The target is an archaeal SRPBCC family protein.

Target sequence: MLHHELVENIYMLNMDRRTMKWENSLMAFEEDIKSRSWLDWIKAHTSGFKPLHRYEGVLELNEEELIFDGRDVKENEKFKLKIPLRNITDVHYGFDEVFKGREERAWPWNKPLRIKYQSGEGERTIYLFAHFHHKSGIRTSDNEELYEKLKEMYPE

Starting minibinder sequence: SEEEEAIEEFEEALEAELEDFERELEQAESDEEIEEAGDRLLDKIADFFAEARRGASAETVRRMQAIMRRALRRMLRLIERERARRSQ

All structures and effects described here come from computational prediction, and none has been confirmed by experiment.

The first candidate carries E35Q, in the binder's second helix, where the glutamate rests against the target's W38. Predicted affinity falls. Glutamine has nearly the same shape and still meets W38, so the contacts do not explain the difference, though the lost negative charge may matter.

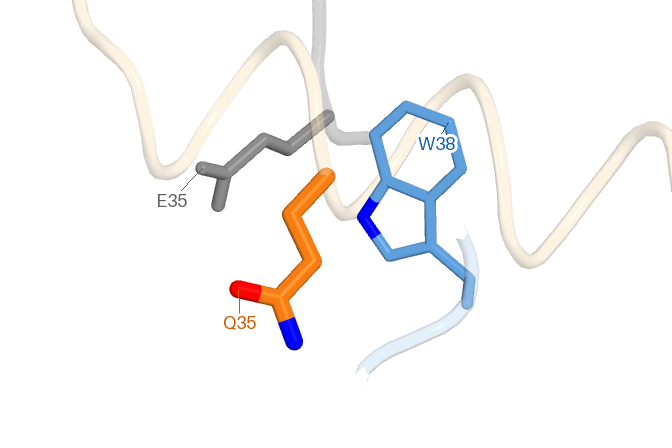
E35Q beside the target's W38, with the old side chain in gray, the new one in orange and the target's residues in blue. These views use one predicted model apiece and draw its polar contacts as dashes; the text counts only contacts that most of the models share.

D43G+M68V alters both interface helices of the starting design. In helix 2, D43 forms salt bridges with the target's R102 and R105, and in helix 3, M68 lies against the target's F49 and W107. The candidate is predicted to bind worse, and its placement on the target is uncertain. Glycine cannot pair with arginine and tends to loosen a helix, while valine lacks methionine's reach, so either could be responsible.

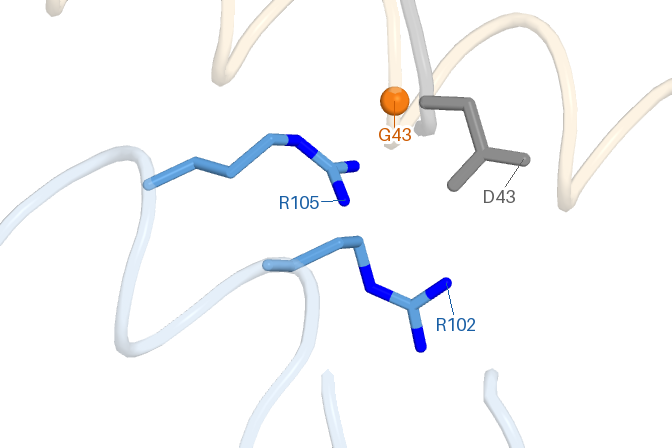
D43G with the target's R102 and R105.

E80K reverses a charge on helix 3, at a residue with no stable contact with the target. The mutation is predicted to be harmless but brings no gain, and is not kept. The lysine finds no lasting partner either, which probably explains the indifference.

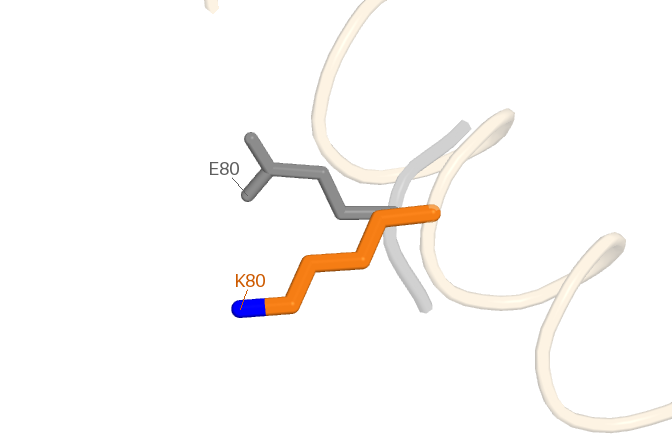
E80K, with no target residue near enough to be drawn.

F49M+A50G changes neighbours in helix 2. The binder's F49 sits against the target's A106 and W107, and A50 just grazes R105. This is expected to be a much weaker binder, with no reliable docking arrangement. Losing a flat ring beside the tryptophan is a plausible cause, but so is a flexible glycine within the helix, and the two cannot be separated here.

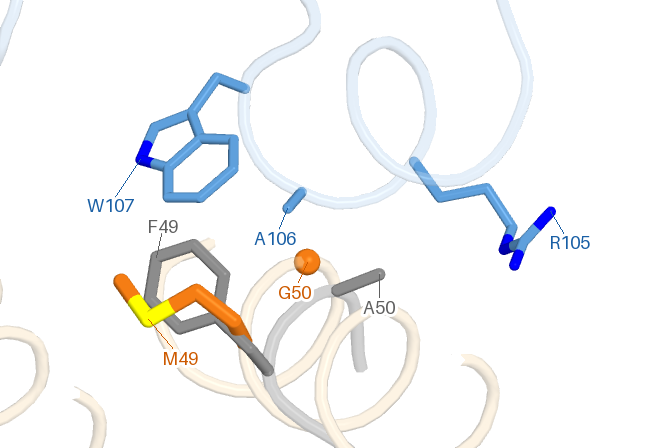
F49M+A50G with the target's R105, A106 and W107.

A turn further along, R53E replaces an arginine that hydrogen bonds to the backbone of the target's R105 and A106 and lies against P108 and W109. Predicted affinity falls sharply, and the complex is no longer well defined. Arginine can donate hydrogen bonds to backbone carbonyls while laying its flat end against nearby rings. Glutamate is shorter and offers no such donor, which likely accounts for the loss.

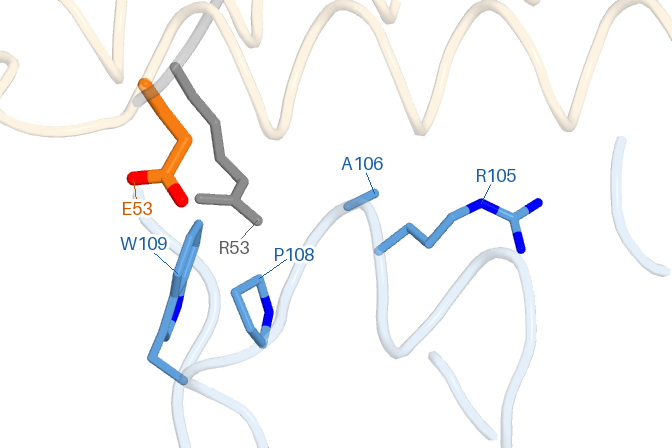
R53E with the target's R105, A106, P108 and W109.

E35Y+D39N combines a change at the glutamate touching the target's W38 with one at an aspartate that forms a salt bridge to R102. The pair is predicted to be damaging, and the new side chains cannot be placed with confidence. Both mutations remove a negative charge, and tyrosine adds bulk. Since E35Q alone lowers predicted affinity, position 35 could be enough to explain the result.

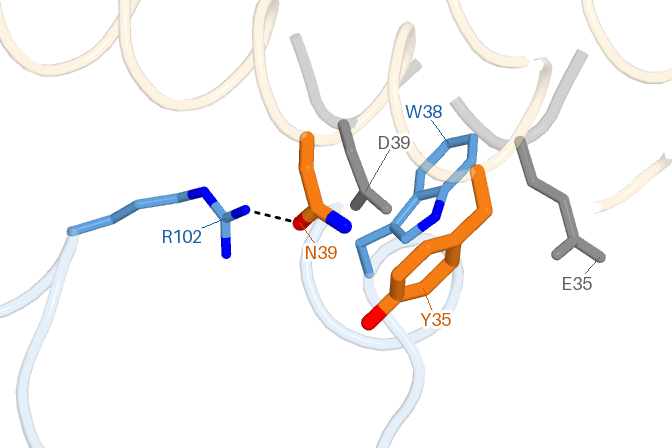
E35Y+D39N with the target's W38 and R102.

In M68K+R86A, the methionine is the one against the target's F49 and W107, while R86, near the binder's C terminus, has no consistent partner. The candidate is predicted to bind far worse and has no trustworthy bound position. Suspicion falls on the lysine, which would bring a charge into a greasy, aromatic patch, although R86A is not tested alone.

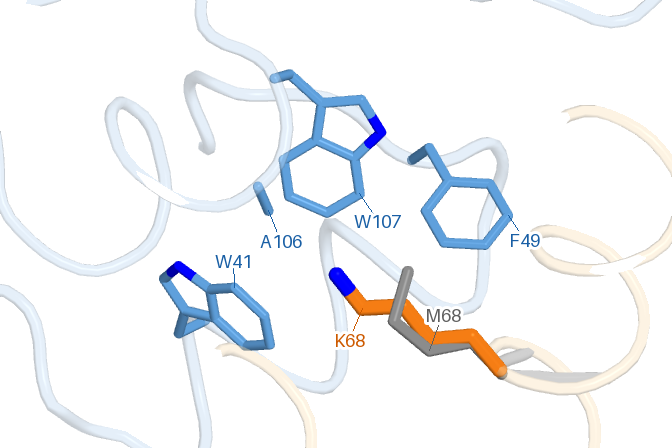
M68K, with the variant laid onto the earlier design's pose, among the target's W41, F49, A106 and W107.

V61D changes a helix 3 valine that leans on the target's I138. Predicted affinity drops, and the binding mode becomes unclear. Aspartate is close to valine in size, but its carboxylate is costly to strip of water and an isoleucine offers nothing in return, so this site probably wants a nonpolar group.

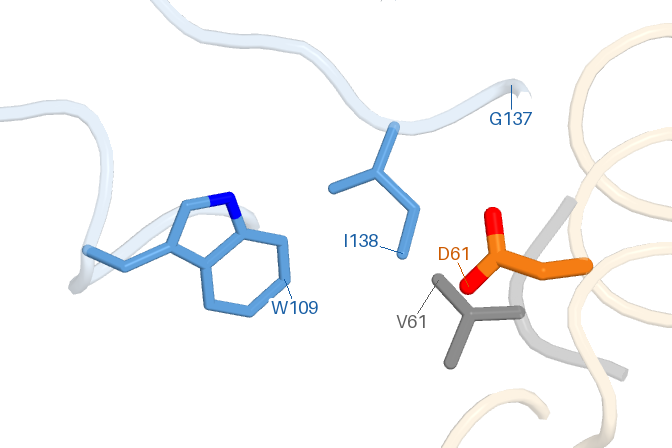
V61D with the target's W109, G137 and I138.

E35A+R83L shortens the glutamate beside the target's W38 and replaces a helix 3 arginine that only brushes L39. The result is expected to be a weaker binder. A35 still touches W38 and makes a backbone hydrogen bond with it, while L83 has no persistent contact. The contacts give no clear cause, but every replacement of E35 has removed its charge and come with a predicted loss.

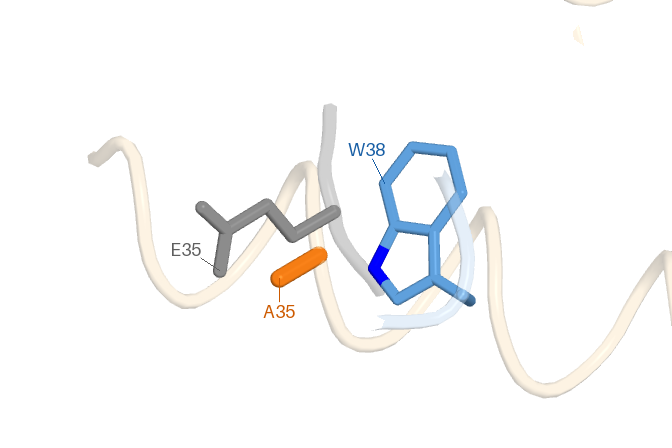
E35A with the target's W38.

L76H puts a polar ring in place of a helix 3 leucine that rests on the target's I42. The mutation is predicted to be harmful. The histidine contacts the target's L39 instead of I42, which suggests that the new contact is poor compensation for a well-matched pair of aliphatic side chains.

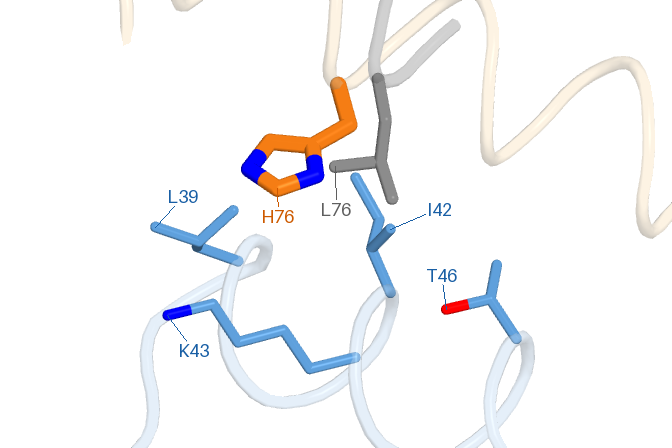
L76H with the target's L39, I42, K43 and T46.

L42V+R53Q changes two well-connected residues of helix 2. The binder's L42 nestles among the target's W38, W41, I42 and R102, and R53 holds the backbone of R105 and A106 alongside P108 and W109. The candidate is predicted to bind worse, without a dependable docked structure. Both replacements are shorter, so valine may leave a gap and glutamine may fall short of the backbone. Their shares of the loss are unknown.

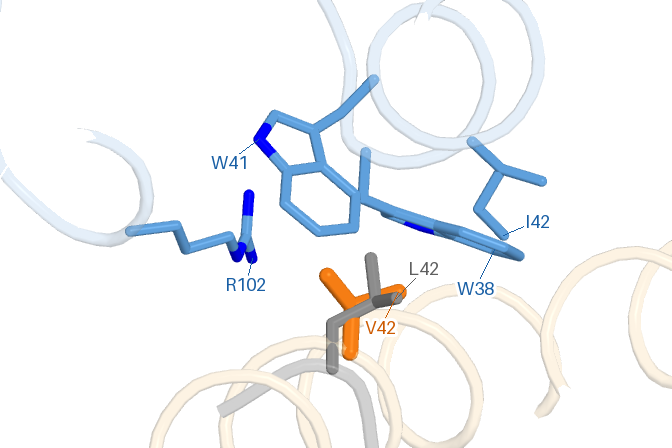
L42V with the target's W38, W41, I42 and R102.

Q65M replaces a helix 3 glutamine that lies against the target's F49 and hydrogen bonds to W107 and the backbone of G137. Predicted affinity rises, and this becomes the best design so far, on which the following candidates are built. Methionine keeps the contact with the target's F49 and gives up the hydrogen bonds. Apparently a flexible nonpolar chain suits these aromatic surroundings better, perhaps because the amide's bonds do little more than repay the cost of removing it from water.

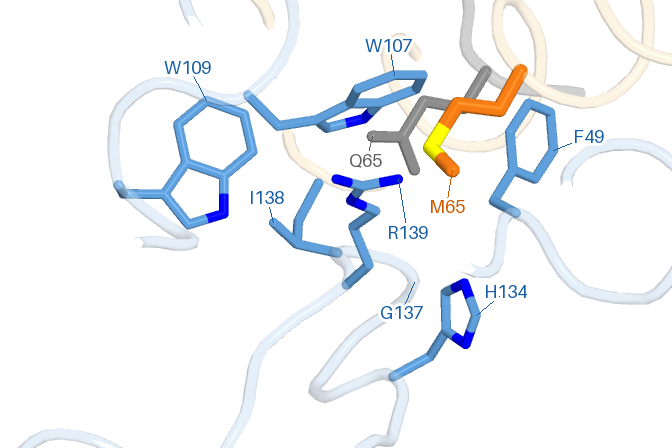
Q65M with the target's F49, W107, W109, H134, G137, I138 and R139.

On this background, R53Y puts an aromatic ring where arginine binds the backbone of the target's R105 and A106 and touches P108 and W109. It is predicted to be severely damaging, and no convincing bound arrangement emerges. Tyrosine might seem a natural partner for proline and tryptophan, but its rigid ring and lone hydroxyl probably cannot reproduce arginine's hold on the backbone.

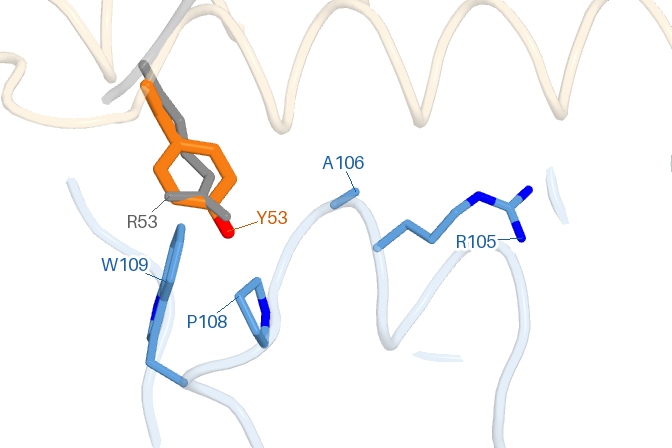
R53Y with the target's R105, A106, P108 and W109.

R53Y+R83Y pairs that mutation with a change at the arginine skimming the target's L39. Predicted affinity is again far below that of the best design so far. Y53 touches only W109, without the backbone hydrogen bonds, and Y83 has no stable partner. Elsewhere, the binder's I34 gains contact with W38, but E35 loses a backbone hydrogen bond to W38 and L72 comes away from the target's I42 and T46. These distant changes suggest that R53 helps set how the whole binder sits.

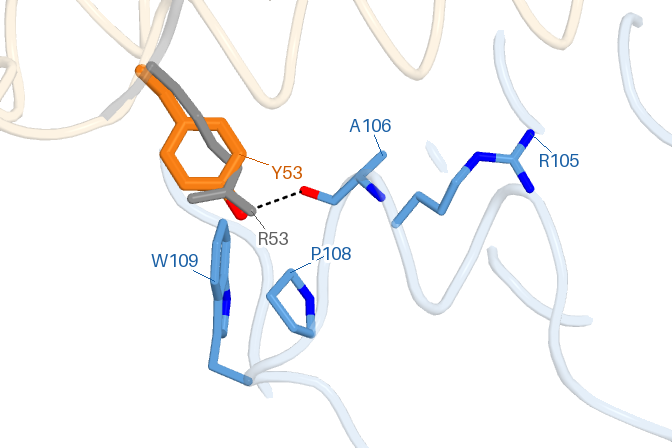
R53Y, from the double mutant, with the target's R105, A106, P108 and W109.

V61A+R69Y involves two helix 3 residues, the valine on the target's I138 and an arginine lying across the target's T46 and F49. The candidate is expected to be a far weaker binder. Y69 keeps the arginine's partners, whereas A61 hardly reaches I138. Thinner packing at 61 would fit with V61D, but the loss of charge and flexibility at 69 may matter as well.

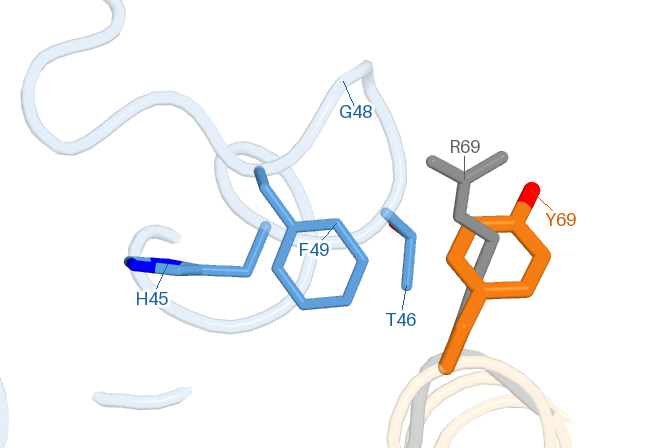
R69Y with the target's H45, T46, G48 and F49.

R73M+M75K moves a positive charge along helix 3. In the best design so far, R73 touches the target's T46 and hydrogen bonds to its backbone, while M75 rests on W38 and I42. Predicted affinity falls steeply, and the binder's position is unresolved. Methionine cannot supply that hydrogen bond, and lysine would press a charge against a hydrophobic surface, so either or both may be at fault.

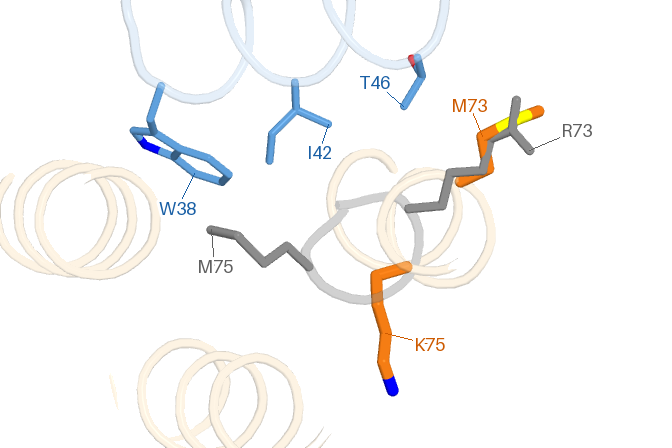
R73M+M75K with the target's W38, I42 and T46.

L72A trims a helix 3 leucine that fits against the target's W41, I42 and T46. The candidate is predicted to bind much worse, with no settled binding mode. Alanine is very comfortable in a helix, so the likely cause is the hollow it leaves in the hydrophobic middle of the interface.

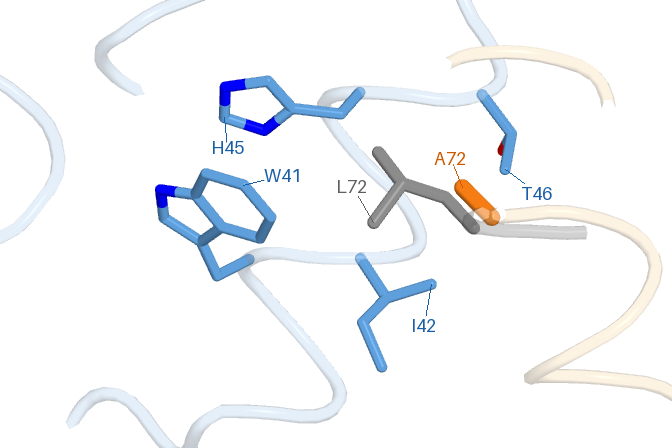
L72A with the target's W41, I42, H45 and T46.

D39N+M75V changes the aspartate that forms a salt bridge with the target's R102 and the methionine resting on W38 and I42. The combination is predicted to be strongly advantageous and becomes the best design so far. N39 holds R102 through a hydrogen bond and V75 keeps both of the methionine's partners, although the backbone hydrogen bond between the binder's E35 and W38 disappears. A compact valine may fit this surface with less flexibility to lose, and a neutral amide may be easier to bury than a carboxylate. Neither mutation is tested alone, and D39N also appears in the unfavorable pairing with E35Y, so the credit belongs to the combination.

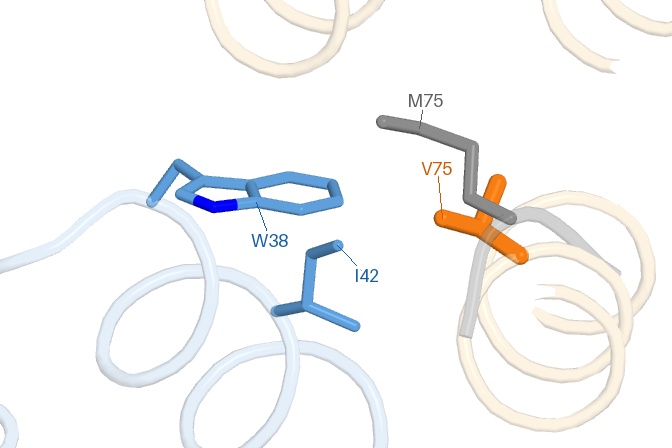
M75V with the target's W38 and I42.

The best design overall carries D39N+Q65M+M75V and is predicted to bind far better than the starting design. Its interface is modelled with confidence and includes a contact between F21, in the binder's first helix, and the target's W38.

Final sequence: SEEEEAIEEFEEALEAELEDFERELEQAESDEEIEEAGNRLLDKIADFFAEARRGASAETVRRMMAIMRRALRRVLRLIERERARRSQ

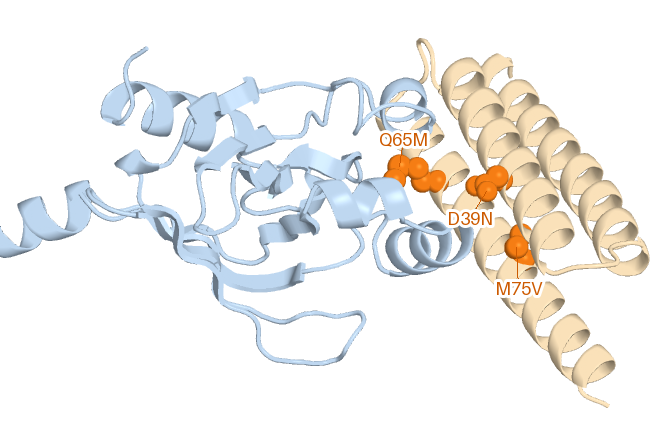
The whole final complex, with the target in pale blue, the binder in pale orange and the side chains that differ from the start as orange spheres.

Against this target, the predictions favor nonpolar cover for the helix bearing W38, W41, I42 and T46. The binder supplies it with leucines at 42, 72 and 76, together with V75 and I79, and the evidence for keeping a full-sized side chain is clearest at 72. The target's F49, W107 and I138 appear to want similar company, from the binder's F49, V61, M65 and M68. At 65, methionine is preferred even to a glutamine that makes hydrogen bonds.

Among polar residues, the predictions most clearly favor arginine at binder position 53, where it reaches the backbone of the target's R105 and A106 and lies against P108 and W109. The target's R102 and R105 are met by the binder's D43 and D47, while a neutral asparagine serves at 39, at least alongside V75. Glutamate is preferred at 35 for reasons the contacts leave open, and R69 and R73 remain beside the target's T46, though neither is tested alone.

The predictions argue against replacing R53, shrinking L72 or putting charged or polar groups at 61 and 76. On the less certain evidence of paired mutations, they also discourage lysine at 68 or 75 and glycine within helix 2.